The target is a putative restriction endonuclease from the thioautotrophic gill symbiont of Bathymodiolus azoricus.

Target sequence: MSTAQGNMADIVCDYGDFGLTVEVTMQGGQRQYETEGEPVTRHLAKVKRETDKPAYCFFIAPNINEACIAYFYGLHKINISYYGGKSTIVPLPLSIFLKNG

Starting antibody Fv, numbered sequentially along each chain: VH: DVQLQESGPSLVKPSQTLSLTCSVTGDSVTSRRWSWIRKFPGNRLEYMGFVGYNGDTYYNPSLKSRISITRDTSKNQYYLDLNSVTTEDTATYYCANLNLGYWGQGTLVTVSA VL: DIVLTQSPATLSVTPGNSVSLSCRASQSVDNDLHWYQQKSHESPRLLIKYASQSVSGIPSRFSGSGSGTDFTLSINSVETEDFGMYFCQQRETDNPTFGGGTKLEIK

Structure prediction before any mutation:
Amino acid sequence: MSTAQGNMADIVCDYGDFGLTVEVTMQGGQRQYETEGEPVTRHLAKVKRETDKPAYCFFIAPNINEACIAYFYGLHKINISYYGGKSTIVPLPLSIFLKNG
Amino acid sequence: DVQLQESGPSLVKPSQTLSLTCSVTGDSVTSRRWSWIRKFPGNRLEYMGFVGYNGDTYYNPSLKSRISITRDTSKNQYYLDLNSVTTEDTATYYCANLNLGYWGQGTLVTVSA
Amino acid sequence: DIVLTQSPATLSVTPGNSVSLSCRASQSVDNDLHWYQQKSHESPRLLIKYASQSVSGIPSRFSGSGSGTDFTLSINSVETEDFGMYFCQQRETDNPTFGGGTKLEIK
Repeated sequence: MSTAQGNMADIVCDYGDFGLTVEVTMQGGQRQYETEGEPVTRHLAKVKRETDKPAYCFFIAPNINEACIAYFYGLHKINISYYGGKSTIVPLPLSIFLKNG
Repeated sequence: DVQLQESGPSLVKPSQTLSLTCSVTGDSVTSRRWSWIRKFPGNRLEYMGFVGYNGDTYYNPSLKSRISITRDTSKNQYYLDLNSVTTEDTATYYCANLNLGYWGQGTLVTVSA
Repeated sequence: DIVLTQSPATLSVTPGNSVSLSCRASQSVDNDLHWYQQKSHESPRLLIKYASQSVSGIPSRFSGSGSGTDFTLSINSVETEDFGMYFCQQRETDNPTFGGGTKLEIK
């Protein structure tokens, strides 16, 4: 079942009225967009499809690459049918997450 | 209980727009993804698309830009428009919610001169 | 598109016997494979969801198994009301696809 292992977010929560995915990676360099951008988006789309509800994602990494920020910003604004519409993926640098926690 | 019911013309001429309505009872048209699916003669089923809980849409690429799925929240209905039909669009059309497994009764639409 | 191939196209069975229907996907659909029954002049009826999960109101003689690319619907002790068409459907993507169907008919 090769696609099933790479086809889920790190954490998936169902809060009744909406879904939530959490993606955590130590990838913070130049390749962050290449390795994480599409998979994170596809995992969120799967949760939308499976729960039949709006869903949102937190993307947590030590640093957030500007290409990822631009990509996620575009997905938030643009209806892309392949991903089930607009996607809300909030990038959170790990240092900010730990300071608040 | 959620119930879905298709309505619209049973005969459409080639090159016209096929327009169907799905009336939803027992749930809000804004709370779920609501789909159109058609069954051709010979028992082949084709997923056509959905309108989602925030008005987002998905359309099967095989229908290209001929298809439009819209909704009216005040009437709790959603709609199928399929432009420029040909006899190949003759099928039974279903509205459905796939997560719940609920389907309407289906309506046969014949495209004929 | 993910192609679902159902076999056999037609299955003739004497009531009381058990049968298995096959659905094969052109690529993995994980467990996002669902089974429908459609009798003449009726809408499709969901029998099994997510490859093997039961659906409320469906007789226990229907069961499903498989994952990835190979899936089976089993009907233990077929009853006369079970004759009709059976379709598999994948929802691994936002473009669901259906198999071509298996007709279950009386022998």

All structures and changes in binding described here come from computation, not measurement.

## Design 1: heavy 32

Replacing R with Y at position 32, in heavy CDR-H1, lowers predicted affinity. Neither antibody can be placed reliably on the target, so contacts cannot explain the drop. The starting design remains the incumbent, the best so far and the basis for the next design.

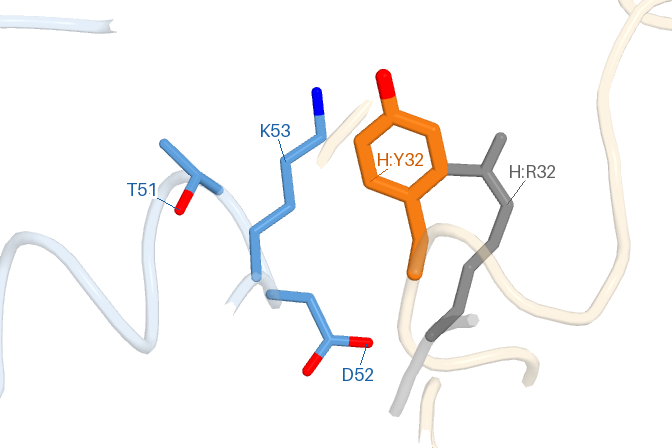
Heavy R to Y at position 32 near target T51, D52 and K53, with the old side chain gray, the new one orange and target residues blue. Only one of the repeated predictions is pictured each time, with dashes for its possible hydrogen bonds; some don't hold up in repeat predictions, and the text doesn't count them.

## Design 2: heavy 56 and 100, light 94

The heavy chain takes D to E at position 56 and L to E at position 100, and the light chain takes D to H at position 94. Computed binding goes up, making this the incumbent.

A defined binding mode now appears. Light H94, in CDR-L3, rests against target Y82, a suitable partner for its aromatic ring. Heavy E56, in CDR-H2, grazes target G84 and G85, while heavy E100, in CDR-H3, makes no lasting contact. The gain cannot be assigned to any one replacement.

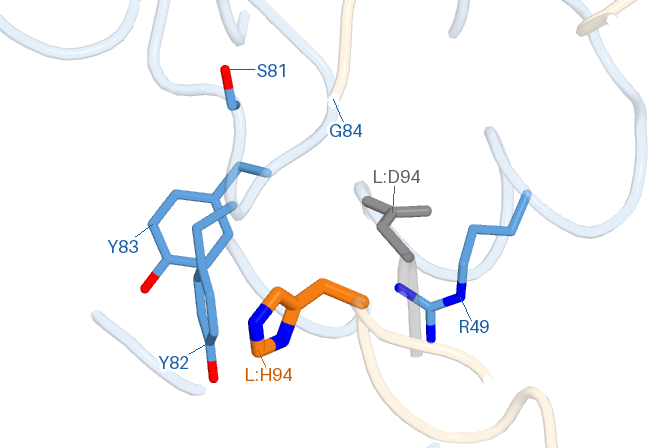
Light D to H at position 94, with target R49, Y82 and G84.

## Design 3: heavy 33 and 58

With R to P at position 33 and Y to F at position 58, both heavy, the antibody is predicted to bind far more weakly. In the incumbent, heavy R33 lies against target K48 and heavy Y58 against target S81; the variant has no reliable placement. Proline removes a long side chain and may distort CDR-H1, but its effect is not separated from the lost hydroxyl at position 58.

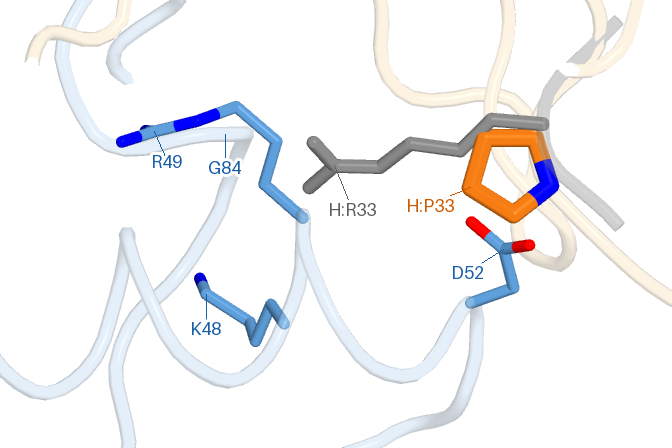
Heavy R to P at position 33, with target K48, R49 and D52.

## Design 4: heavy 53 and 99

Heavy Y to R at position 53, together with heavy N to D at position 99, is strongly disfavored by the calculation. Beforehand, heavy Y53 sits against target P54, and heavy N99 touches target D52 and hydrogen-bonds to the backbone of E50. Afterward, the binding mode is uncertain. Aspartate may fit poorly because it lacks the amide donor and brings negative charge toward acidic residues, though the arginine could also contribute.

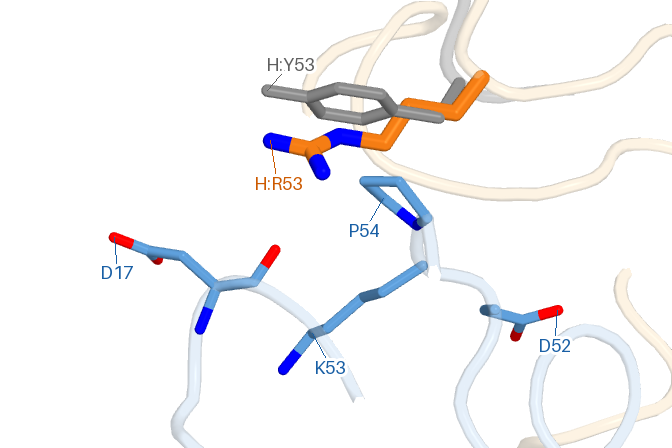
Heavy Y to R at position 53, overlaid on the incumbent's pose, with target D52, K53 and P54.

## Design 5: light 95

Light N to L at position 95 leaves predicted affinity about the same. Neither side chain at this CDR-L3 position engages the target consistently, and the incumbent stays.

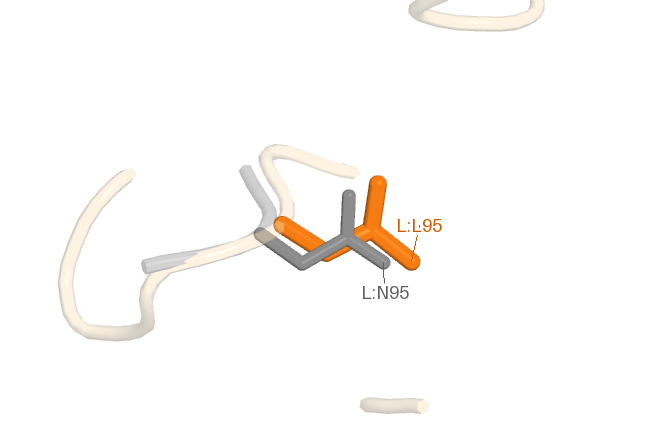
Light N to L at position 95, with no target residue near enough to draw.

## Design 6: heavy 58

After heavy Y to A at position 58, the antibody is predicted to bind more tightly and becomes the incumbent. Alanine keeps the contact with target S81 and adds G84. Elsewhere, heavy F50 meets target G84, heavy E56 reaches target K86, and the backbone of heavy R33 hydrogen-bonds to target D52. Removing the bulky ring probably lets CDR-H2 settle closer to the target loop, so a smaller residue can yield a broader interface.

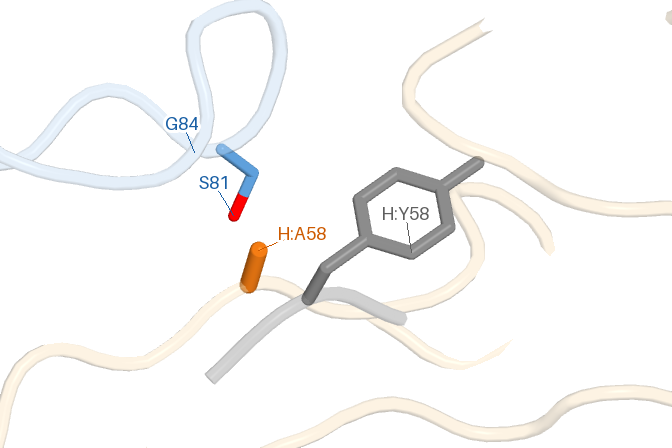
Heavy Y to A at position 58, with target S81 and G84.

## Design 7: heavy 53, light 95

Heavy Y to H at position 53 is paired with light N to L at position 95. Predicted affinity is higher, and both enter the incumbent.

Where tyrosine leaned on target P54, histidine lies along D52, K53 and P54 and hydrogen-bonds to the D52 backbone. Light L95 still has no stable contact and was neutral in design 5, so the compact, polar ring is the likelier source of the gain.

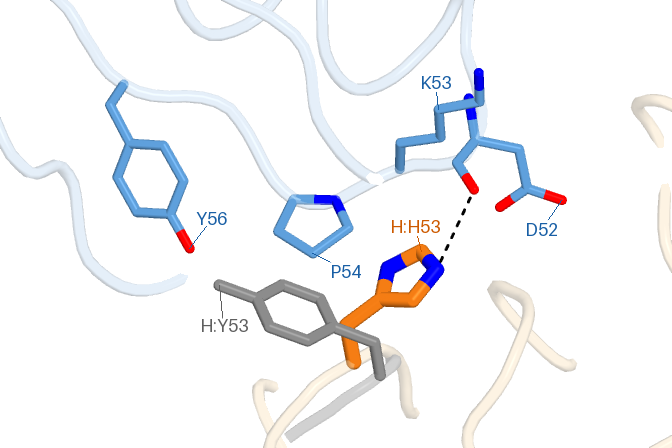
Heavy Y to H at position 53, with target D52, K53 and P54.

## Design 8: heavy 54, light 30 and 92

This design combines heavy N to D at position 54, light D to E at position 30 and light E to D at position 92. Computed binding holds level, so none is kept.

Light D30 only brushes target N7, whereas the longer E30 forms a salt bridge with target K46. Light D92 retains the K46 bridge and the backbone bond to target R49, but loses the hydrogen bond to N7. These shifts may cancel. Heavy position 54 has no persistent contact either way.

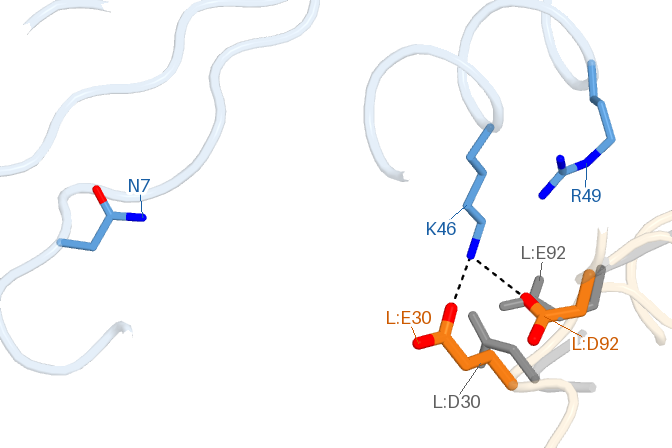
Light E to D at position 92 and D to E at position 30, with target N7, K46 and R49.

## Design 9: heavy 32 and 53, light 94

Heavy R to K at position 32 accompanies two reversions, heavy H to Y at position 53 and light H to D at position 94. Predicted affinity is lower.

Heavy K32 still touches target D52, but heavy Y53 lacks histidine's bond to that residue's backbone. Light D94 trades target Y82 for contacts that include a salt bridge with R49 and a hydrogen bond to the G84 backbone. Meanwhile, light R91 loses its bond to the target R49 backbone, light E92 loses its bridge to target K46, and heavy R33 approaches the similarly charged target K48. A new salt bridge need not outweigh disruption elsewhere.

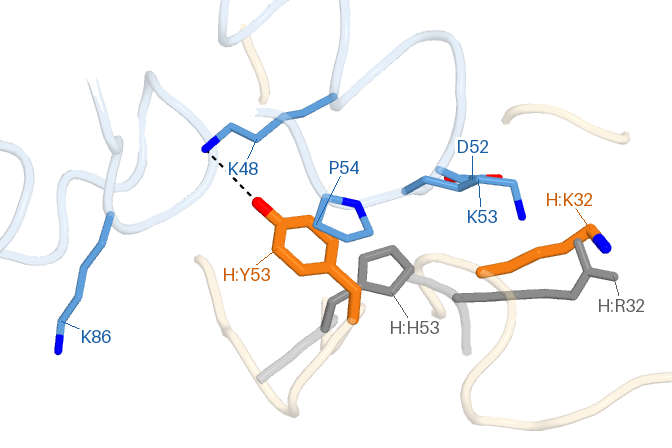
Heavy H to Y at position 53 and R to K at position 32, with target K48, D52, K53 and P54.

## Design 10: light 32

Light D to Q at position 32 is neither favored nor disfavored by the calculation, and is not adopted. Aspartate sits near the negatively charged target E50, and neutral glutamine hydrogen-bonds to it instead. However, light R91 loses its bond to the target R49 backbone, which may offset the relief.

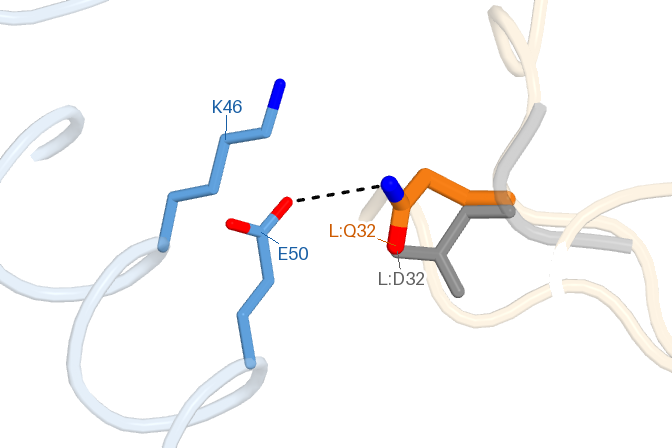
Light D to Q at position 32, with target K46 and E50.

## Design 11: heavy 32, light 50

With heavy R to P at position 32 and light Y to K at position 50, computed binding goes down sharply. The incumbent's heavy R32 rests on target D52, and its light Y50 skims target E50; the variant finds no convincing placement. Proline may strain CDR-H1 while removing a positive charge beside D52, although the lysine's share is unknown.

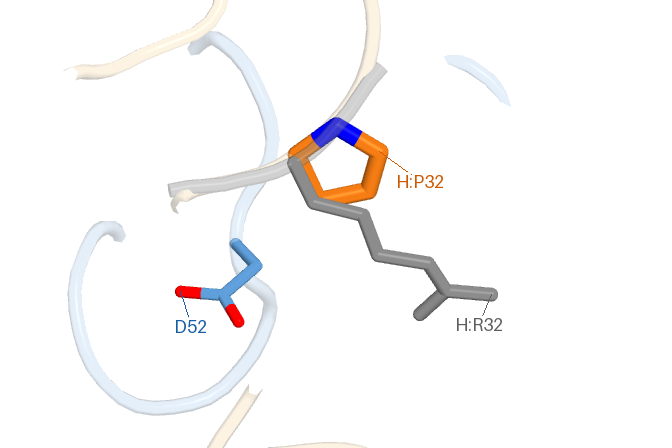
Heavy R to P at position 32, with target D52.

## Design 12: light 30

On its own, light D to E at position 30 leaves predicted affinity essentially unchanged. A glancing contact with target N7 becomes an equally faint one with K46, suggesting a peripheral position. The incumbent stands.

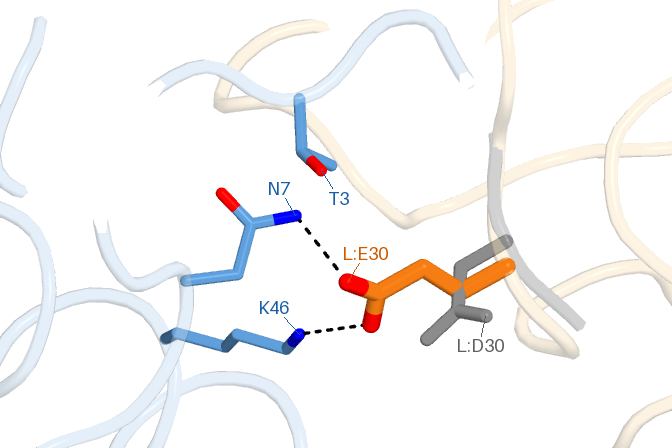
Light D to E at position 30, with target T3, N7 and K46.

## Design 13: light 92

With only light E to D at position 92, the antibody is predicted to bind about as tightly as the incumbent, which is retained. The shorter residue loses the hydrogen bond to target N7 and the salt bridge with K46, while its backbone still bonds to R49. Those side-chain contacts apparently add little.

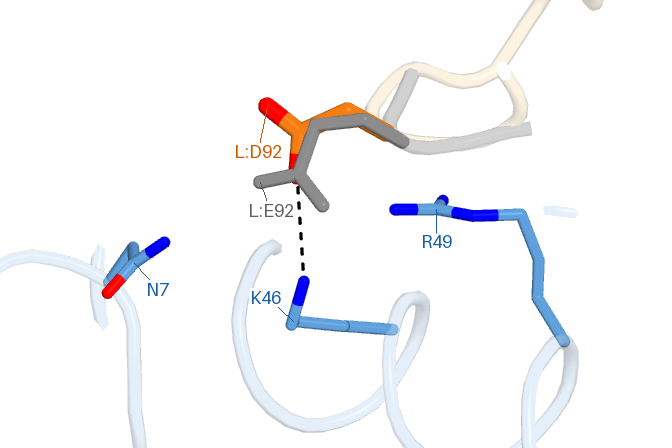
Light E to D at position 92, with target N7, K46 and R49.

## Design 14: heavy 33, 58 and 99

The heavy chain takes R to N at position 33, A to L at position 58 and N to K at position 99. Predicted affinity is much lower.

Heavy N33 engages target D52 but leaves K48 and R49. Heavy K99 lies along target E50 to D52 without asparagine's bonds to the R49 and E50 backbone. Heavy L58 still meets target S81, yet neighboring CDR-H2 residues lose target N79, G84 and G85, perhaps pushed away by its bulk. New light-chain salt bridges to target K46 and D52 do not compensate.

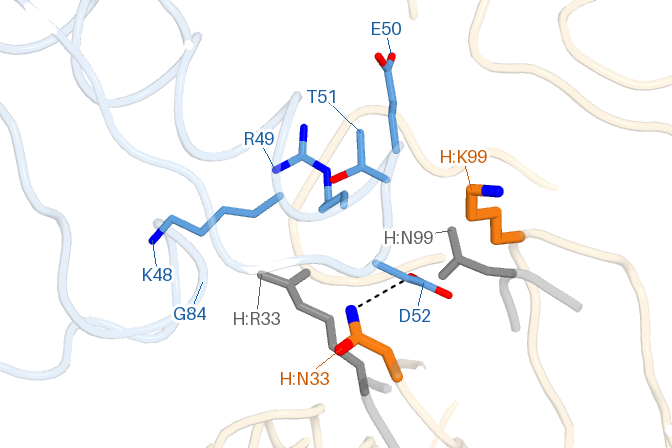
Heavy N to K at position 99 and R to N at position 33, with target K48 through D52.

## Design 15: light 30 and 92

Pairing light D to E at position 30 with light E to D at position 92 has no appreciable effect on computed binding, and the incumbent remains. Light E30 takes over the hydrogen bond to target N7 from position 92, and both acids bridge to target K46. Such pairings may gain little over interactions with water.

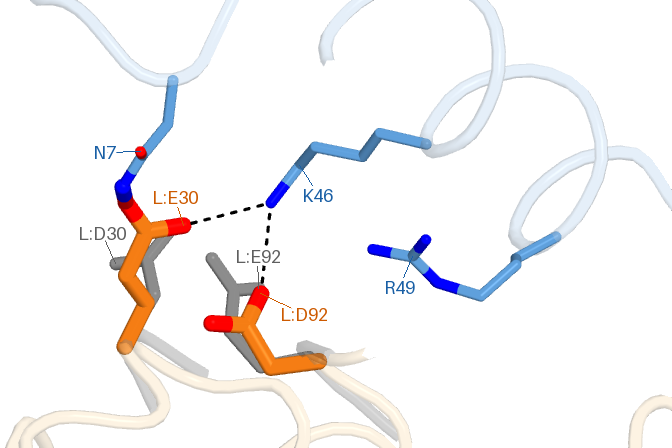
Light E to D at position 92 and D to E at position 30, beside target N7, K46 and R49.

## Design 16: heavy 32, 57 and 59

The heavy replacements R to K at position 32, T to N at position 57 and Y to F at position 59 are together disfavored by the calculation. Heavy K32 keeps the contact with target D52, and heavy N57 the backbone bond to target N79. Heavy F59, however, loses the backbone bond to target S81 and scarcely reaches it. That bond does not use tyrosine's hydroxyl, so the loop has probably shifted.

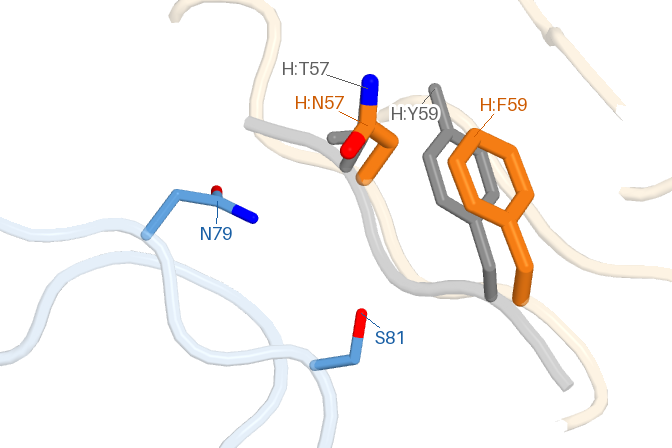
Heavy T to N at position 57 and Y to F at position 59, with target N79 and S81.

## Design 17: heavy 58 and 59, light 50

Heavy A to L at position 58, heavy Y to P at position 59 and light Y to L at position 50 send computed binding steeply down. Heavy L58 stays on target S81, but heavy P59 loses the backbone bond to it, and heavy F50 leaves target G84. Light L50 gives up a faint contact with target E50. Leucine's bulk and proline's missing backbone NH are both plausible causes.

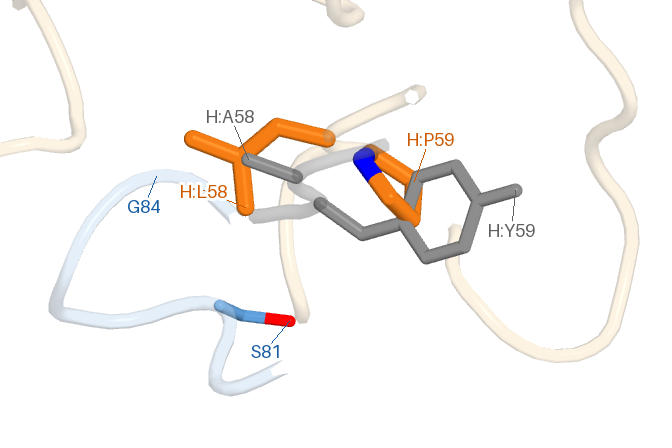
Heavy A to L at position 58 and Y to P at position 59, with target S81 and G84.

## Design 18: heavy 31, 32 and 53

With S to W at position 31, R to S at position 32 and H to S at position 53, all heavy, the antibody is predicted to bind much more weakly. Each original residue meets target D52, heavy S31 only lightly, while the variant has no dependable binding mode. The serines may be too short to preserve the packing, and tryptophan may crowd the site.

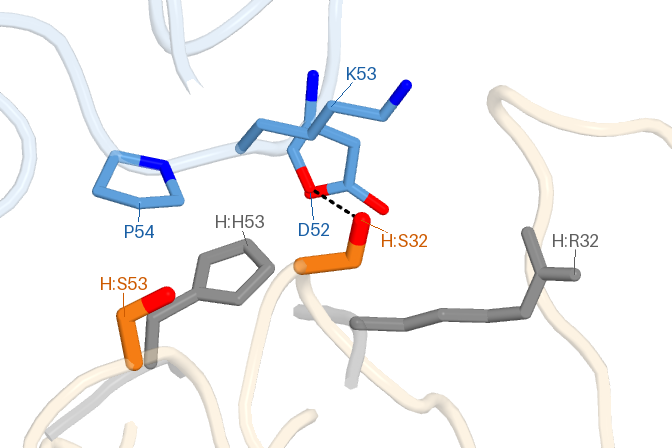
Heavy H to S at position 53 and R to S at position 32, with target D52, K53 and P54.

## What the target wants

The best overall is design 7, with far higher predicted affinity than the start and an interface modelled with moderate confidence. Its replacements give heavy H53, E56, A58 and E100, and light H94 and L95.

Its sequence: VH: DVQLQESGPSLVKPSQTLSLTCSVTGDSVTSRRWSWIRKFPGNRLEYMGFVGHNGETAYNPSLKSRISITRDTSKNQYYLDLNSVTTEDTATYYCANLNEGYWGQGTLVTVSA VL: DIVLTQSPATLSVTPGNSVSLSCRASQSVDNDLHWYQQKSHESPRLLIKYASQSVSGIPSRFSGSGSGTDFTLSINSVETEDFGMYFCQQRETHLPTFGGGTKLEIK

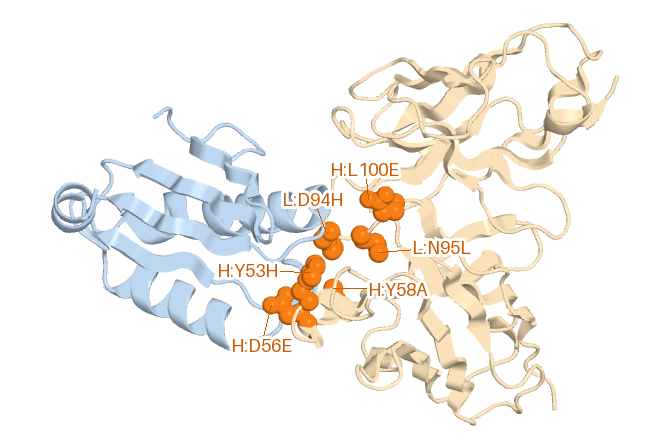
The whole complex, with the target pale blue, the antibody pale orange and side chains that differ from the start as orange spheres.

Along target K48 to P54, the predictions favor close packing and hydrogen bonds, often to the backbone. Heavy R32 and R33 supply long side chains, heavy H53 a compact polar ring, and heavy N97 and N99 neutral amides. Light R91 and E92 hold target R49 through backbone bonds.

Along target N79 to G85, they favor a small residue at heavy position 58, the only replacement to raise predicted affinity by itself. Around it, the backbones of heavy T57 and Y59 bond to target N79 and S81, while heavy F50 and E56 cover target G84 and G85. The ring of light H94 meets target Y82.

The calculation tolerates the replacements tried at light positions 30, 32, 92 and 95, and does not reward extra salt bridges to target K46. It disfavors designs with proline at heavy 32, 33 or 59, bulk at heavy 58, or either charge at heavy 99, although most of that evidence comes from combined replacements.